Interviewer: The target is the Death on curing protein from Planctomycetota, possibly one domain of it: MVEIVVSSPAEQEYAEALTWYAQRSPRVAQRFDDDFDQSLRLIAATPERFAKCDARHRFFLMRHFPYQIIYRNDATYLTVVAVAHTSREPEYWQGR

The starting minibinder is: QESYDFKTADAVKEFLKSQGIEDFEVEELDIDEDGSPVFFIEANGEYFVVDANESDEELRELIKRLLQ

Backbone model:
């Protein structure tokens, strides 16, 4: 199983999403957290199975929420580059 | 295909009923800047959080998954 590191910008995006849901429904926020953890486990288990969005990056669409996890392989670990709402401009995370 | 306006929880509930789903929960979490509501929908042991849009095809596909 490959190690995953969540970048500071991605962690901030995750925290913002979690806060948004928590302010409206703590139950939905808990489900967001659970779905995110499961998504990271699936990514770590088979990091090469998910579709590329550019030469260096792949994305994982969360099963229950309109968010995708953008990640890249940095040799000894995977880096989560963004936790992006599906309505965001494509590739806004470029340069991270 | 019927034209549903998924701008309220009641509209989503009516659609679920029309599809034969009797035991469900629909919660409107908020309304986006563009007037697009955000729904939590739970039925048949499954759930989704959905940003409603002008097209009902995506919501219909999600509901098909709930029926399975």
């Amino acid at each position: 199983m490959v190690e995953i590191v969540v970048s500071s910008p991605a962690e901030q995006e995750y925290a913002e999403a979690l806060t948004w849901y928590a302010q409206r429904s703590p139950r939905v926020a808990q489900r967001f957290d659970d779905d995110f953890d499961q998504s990271l486990r699936l990514i770590a288990a088979t990091p090469e199975r998910f579709a590329k969005c550019d030469a260096r990056h792949r994305f994982f669409l969360m099963r229950h929420f309109p968010y995708q996890i953008i990640y890249r392989n940095d040799a000894t670990y995977l880096t989560v580059v963004a936790v992006a709402h599906t309505s965001r401009e494509p590739e806004y995370w470029q340069g991270r | 295909q019927e034209s549903y306006d998924f701008k309220t929880a009641d509209a989503v509930k009516e659609f679920l009923k029309s599809q034969g789903i009797e035991d469900f929960e629909v919660e409107e979490l908020d309304i986006d800047e563009d007037g697009s509501p955000v729904f939590f929908i739970e039925a048949n042991g499954e759930y989704f959080v959905v940003d409603a849009n002008e097209s009902d095809e995506e919501l219909r596909e999600l509901i098909k998954r709930l029926l399975q």

Designer: All structures and binding effects here come from computation, not measurement.

Interviewer: The first variant is L29Y. The binder's Leu29, on strand 1, rests against the target's Trp20, Tyr21 and Val28. Does the mutation tend to improve or spoil predicted binding?

Designer: It tends to spoil it badly, and no reliable bound arrangement emerges. Tyrosine may be too bulky or polar for this hydrophobic patch. The starting design remains the parent, the best so far, on which the next variant builds.

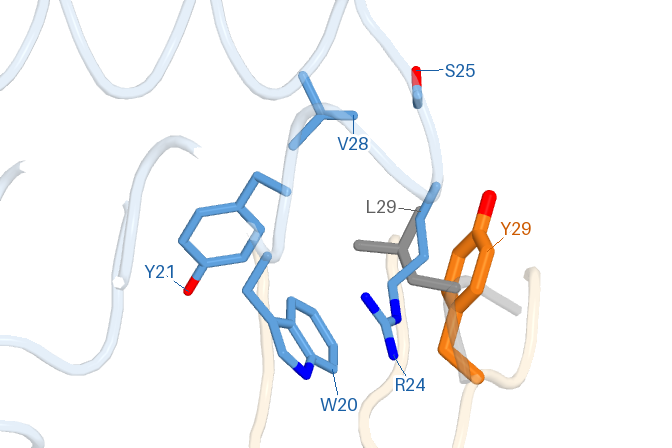
L29Y near target Trp20, Tyr21, Arg24, Ser25 and Val28, with the old side chain gray, the new one orange and target residues blue. Dashes in these pictures mark polar contacts in a single prediction; the discussion ignores those that don't recur across predictions.

Interviewer: On strand 2, binder Phe40 lies against target Arg27, Val28 and Arg31. Is F40Y predicted to improve on the parent?

Designer: No, it is roughly equal, so Phe40 stays. Tyrosine keeps the packing with Val28 and Arg31 and hydrogen-bonds to Arg31, but loses the packing with Arg27, perhaps an even trade. Binder Arg65 also comes near the similarly charged target Arg63.

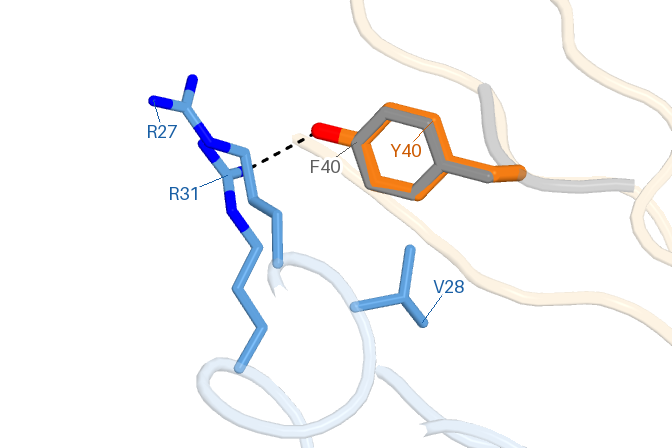
F40Y beside target Arg27, Val28 and Arg31.

Interviewer: Binder Tyr47, on strand 3, contacts target Arg31, His64 and Phe65, with a backbone hydrogen bond to His64. Does Y47W hurt or help modelled binding?

Designer: Neither, and the parent stands. Tryptophan makes the same contacts, suggesting that either large aromatic ring suits this surface.

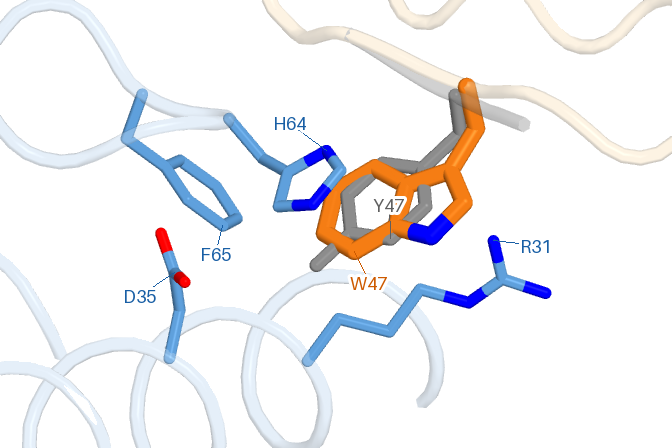
Y47W with target Arg31, Asp35, His64 and Phe65.

Interviewer: Binder Glu27, on strand 1, only grazes target Arg24, Ser25 and Arg27. With E27K, is predicted binding increased, decreased or unchanged?

Designer: Decreased, so Glu27 stays. The complex is too uncertain to read contacts from, but a positive lysine would plausibly be repelled by those arginines even without close contact.

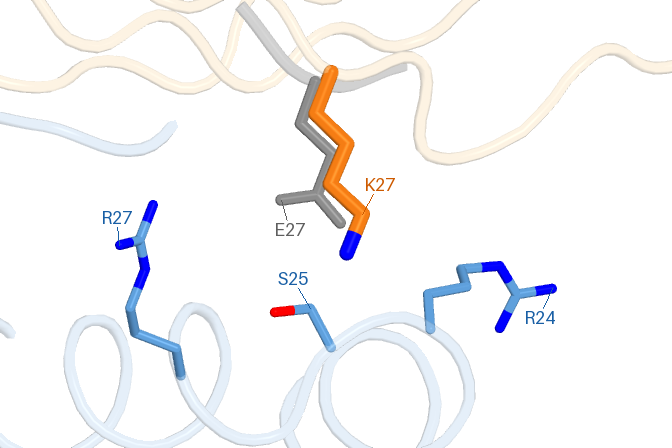
E27K near target Arg24, Ser25 and Arg27.

Interviewer: E46Q+Y47L changes strand 3. Binder Glu46 forms a salt bridge with target Arg63 and a hydrogen bond with His64, while binder Tyr47 meets target Arg31, His64 and Phe65. Does this improve or spoil expected binding?

Designer: It spoils it severely, leaving no dependable placement, and is dropped. Losing the charge, the ring or both could be responsible.

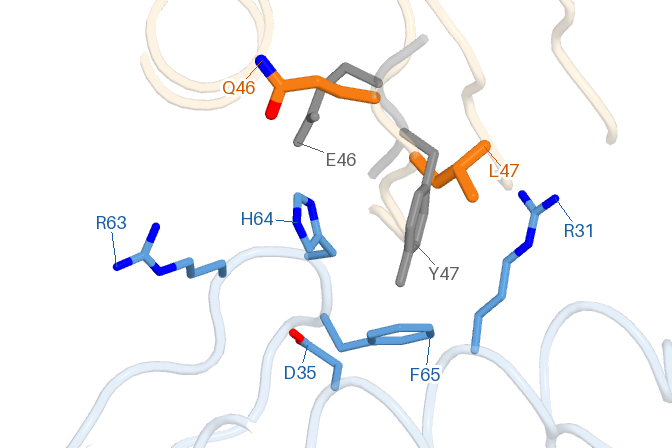
E46Q+Y47L with target Arg31, Arg63, His64 and Phe65.

Interviewer: In the binder, Ala11 on helix 1 has no steady target contact, Glu25 on strand 1 pairs with target Arg27, and Phe40 covers target Arg27, Val28 and Arg31. Is A11S+E25S+F40L a predicted improvement?

Designer: No, a large step backward, so the parent stays. The binder cannot be placed with confidence. Removing a salt bridge and an aromatic face together may undermine the patch around target Arg27.

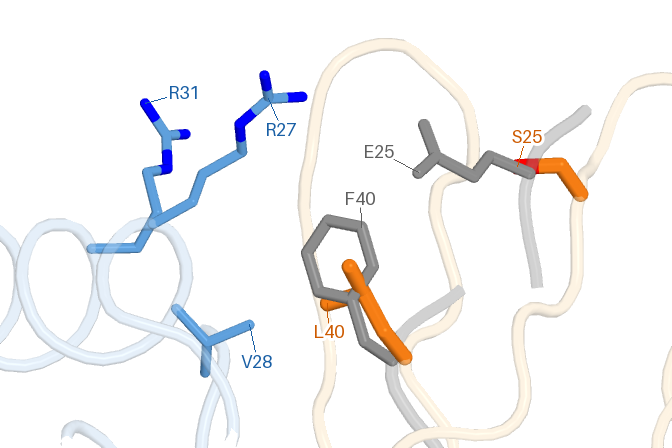
E25S+F40L beside target Arg27, Val28 and Arg31.

Interviewer: Next is E2D+D30G+D32S. Binder Asp30, on strand 1, lies against target Trp20 and Arg24 and forms a salt bridge with the latter. The binder's Glu2, in a loop, and Asp32, on strand 1, lack steady contacts. Does this hurt or help?

Designer: It helps predicted binding and becomes the parent. Binder Asp2 stays clear of the target, Gly30 only brushes target Trp20 and Arg24, and binder Ser32 just reaches that tryptophan. With a salt bridge lost, the contacts don't explain the gain, and no single mutation can be credited.

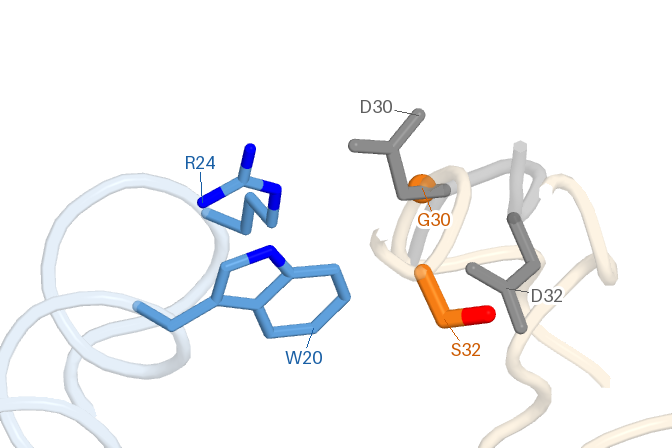
D30G+D32S near target Trp20 and Arg24.

Interviewer: Binder Ala11 is off the interface, and its loop residue Asp34 just skims target Ser87. How would you classify the effect of A11S+D34F?

Designer: Predicted binding is increased, and both mutations carry forward. Ser11 makes no steady contact, while Phe34 settles against target His85, Ser87 and Arg88. Binder Phe48 and Asn53 also gain packing with target His64 and Ser87, respectively. The ring plausibly extends the interface, though its effect isn't separated from the serine's.

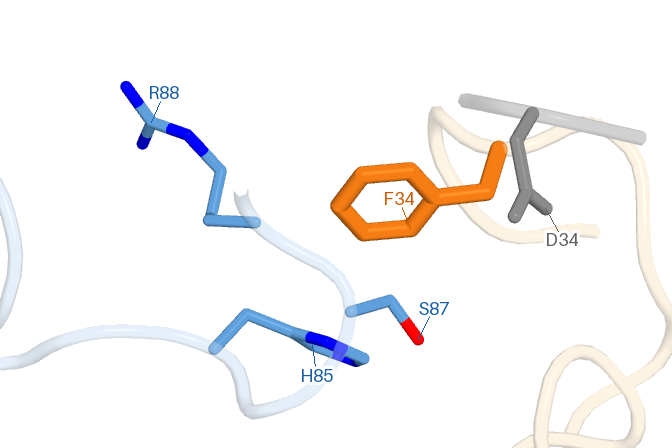
D34F with target His85, Ser87 and Arg88.

Interviewer: Binder Glu25 pairs with target Arg27. On binder strand 3, Phe48 leans on target Arg63 and His64, and Asp51 touches and hydrogen-bonds to target His85. Does E25D+F48I+D51H tend to improve or spoil binding?

Designer: It is predicted to spoil it and isn't kept. Binder His51 hydrogen-bonds to target Tyr21 and His85 and lies against Pro66 and His85, but binder Asp25 loses the salt bridge and Ile48 hardly reaches target His64. Packing shifts elsewhere too, and the losses apparently outweigh the gains.

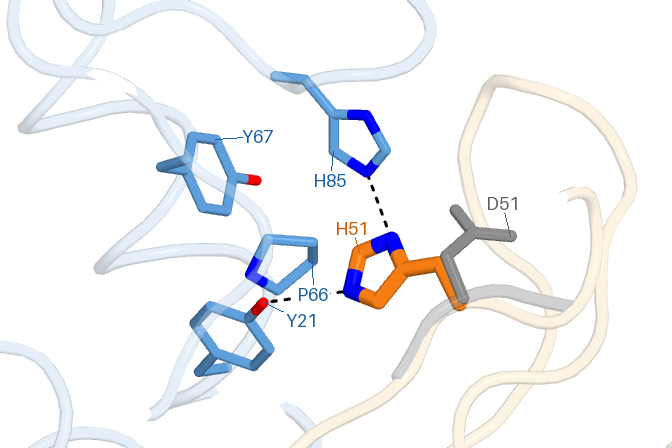
D51H among target Tyr21, Pro66, Tyr67 and His85.

Interviewer: On binder strand 2, Val38 touches target Trp20 and Glu42 forms a salt bridge with target Arg31. Is V38L+E42D expected to beat the parent?

Designer: No, it falls far behind and is discarded. Leu38 still meets Trp20, but the shorter Asp42 loses its bridge. Despite new contacts to target Arg24 and Arg88, binder Asp51 and Asn53 lose their hydrogen bonds to target His85 and Ser87, suggesting that the sheet sits differently.

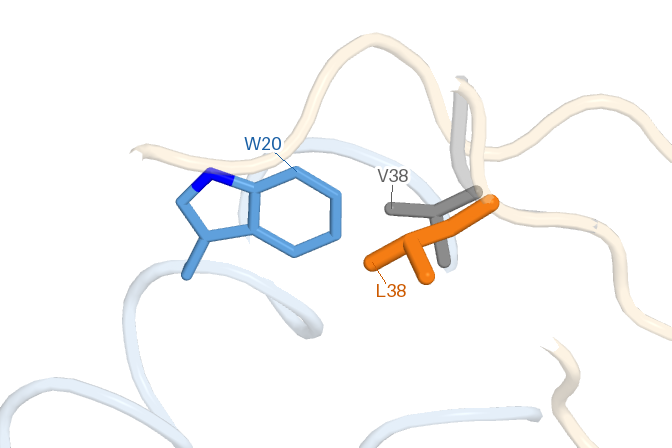
V38L beside target Trp20.

Interviewer: F48V alone replaces the binder ring lying against target Arg63 and His64. Does it hurt or help?

Designer: It helps, by the prediction, and gives the new parent. Val48 only grazes His64, while binder Arg65, on helix 2, gains a hydrogen bond to the backbone of target Arg63. Binder Val49 and Asn53 lose packing with target Tyr21 and Ser87. Valine favors strands, and its smaller size may let the helix approach the target.

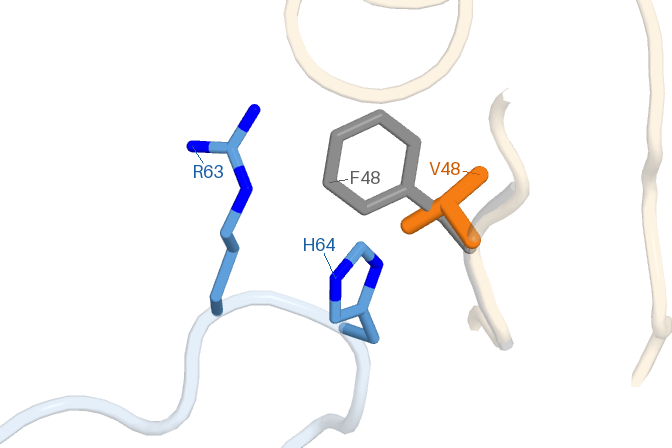
F48V near target Arg63 and His64.

Interviewer: In the binder, Glu25 bridges to target Arg27, Gly30 brushes target Trp20 and Arg24, and loop residue Asn53 hydrogen-bonds to target Ser87. Does E25D+G30D+N53T leave computed binding increased, decreased or unchanged?

Designer: Decreased, so the parent holds. Asp30 regains its packing and its bridge to Arg24, and Thr53 keeps the hydrogen bond. However, Asp25 scarcely reaches Arg27, and binder Glu46 and Arg65 lose their bonds to target Arg63. Those losses may cost more than the restored bridge returns.

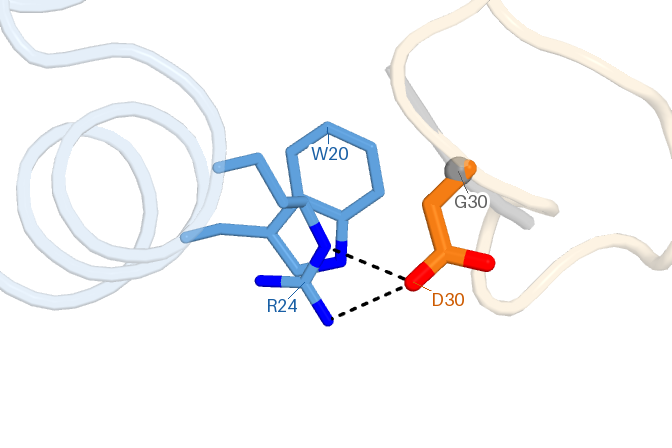
G30D with target Trp20 and Arg24.

Interviewer: Binder Phe34 covers target His85, Ser87 and Arg88, and binder Phe40 covers target Arg27, Val28 and Arg31. On strand 3, binder Val49 touches target Phe65 and bonds backbone to backbone with His64. Does F34L+F40E+V49Q improve or spoil predicted binding?

Designer: It spoils it greatly and is set aside. Leu34 retains only His85, Gln49 keeps the valine's contacts, and Glu40 forms salt bridges with Arg27 and Arg31. Among other shifts, binder Leu29 loses target Tyr21. Charge pairing may be a poor substitute for aromatic packing here, though the mutations can't be judged separately.

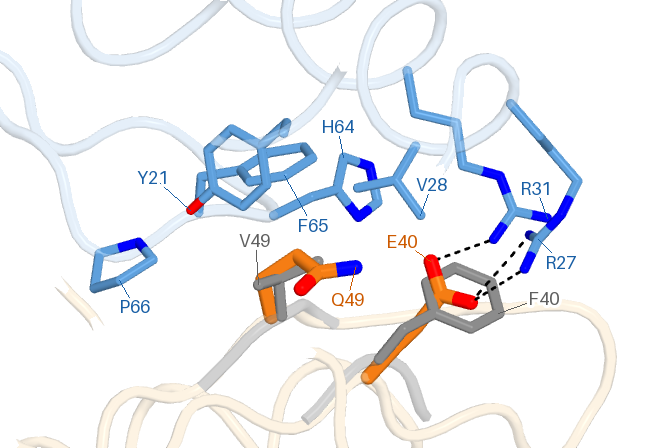
F40E+V49Q with target Tyr21, Arg27, Val28, Arg31, His64 and Phe65.

Interviewer: E25D+F34D+V48F alters the binder's acid paired with target Arg27, its ring on target His85, Ser87 and Arg88, and its valine skimming target His64. Is it a predicted improvement?

Designer: No, a long step backward, and the parent is retained. Asp25 keeps the bridge this time, Phe48 only grazes His64, and Asp34 has no steady contact. Hydrogen bonds to target Thr86, Ser87 and the Arg63 backbone disappear. Reverting binder positions 34 and 48 plausibly loosens the hold on both target loops.

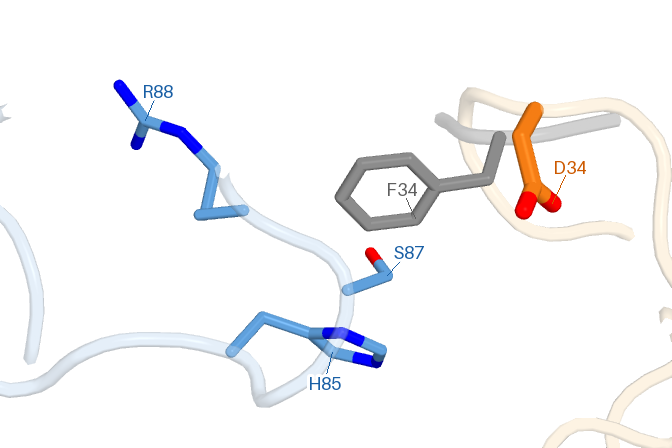
F34D near target His85, Ser87 and Arg88.

Interviewer: G30A+F34L+F40Q changes the binder's glycine beside target Trp20 and Arg24, its ring on the target's His85 loop, and its ring over target Arg27, Val28 and Arg31. Does that hurt or help?

Designer: It hurts predicted binding sharply and isn't adopted. No trustworthy complex emerges, so I can only infer that losing both rings removes important packing. The alanine may also contribute.

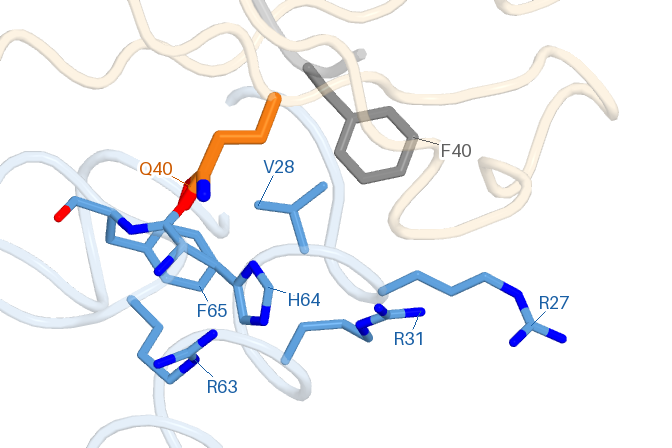
F40Q with target Arg27, Val28, Arg31, Arg63, His64 and Phe65.

Interviewer: Binder Val12, on helix 1, makes no steady target contact. How would you classify V12I?

Designer: Predicted binding is essentially unchanged, and Val12 stays. Isoleucine also sits off the interface, which probably explains why its extra carbon matters little.

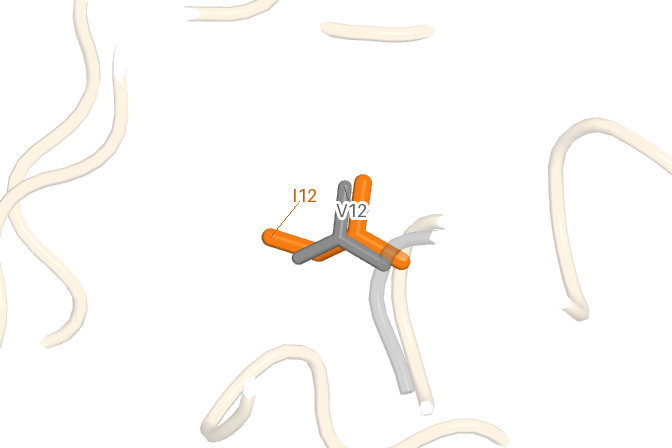
V12I, with no target residue close enough to be drawn.

Interviewer: Which design is best overall?

Designer: The parent carrying E2D+A11S+D30G+D32S+D34F+F48V, predicted to be far better than the start, with a confidently modelled interface: QDSYDFKTADSVKEFLKSQGIEDFEVEELGISEFGSPVFFIEANGEYVVVDANESDEELRELIKRLLQ

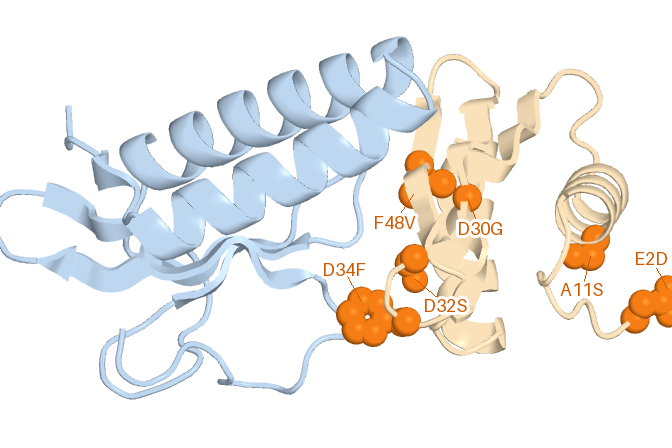
The whole final complex, with the target pale blue, the binder pale orange and side chains that differ from the start as orange spheres.

Interviewer: What does this target want from a binder?

Designer: The predictions favor a sheet of hydrophobic side chains bordered by acids. On the binder, that means leucine at 29 and valine at 38 against target Trp20, phenylalanine or tyrosine at 40 over target Val28 and Arg31, and tyrosine or tryptophan at 47 against target His64 and Phe65. Binder positions 47 and 49 add backbone hydrogen bonds to that histidine. Valine is preferred to phenylalanine at 48, and phenylalanine at 34 appears to suit the target's His85 loop, though it is never tested alone.

Around these, the favored binder has glutamates at 25 and 27 facing target Arg27, at 42 facing target Arg31 and at 46 facing target Arg63. Its Asp51, Asn53 and Glu54 hydrogen-bond to target His85, Ser87 and Thr86, respectively. Not every salt bridge is needed, since it does well with glycine at 30.

The predictions argue against tyrosine at binder position 29 and lysine at 27. Less directly, because the evidence comes from combined mutations, they discourage shortening the glutamates at 25 and 42 or giving up the rings at 34, 40 and 47.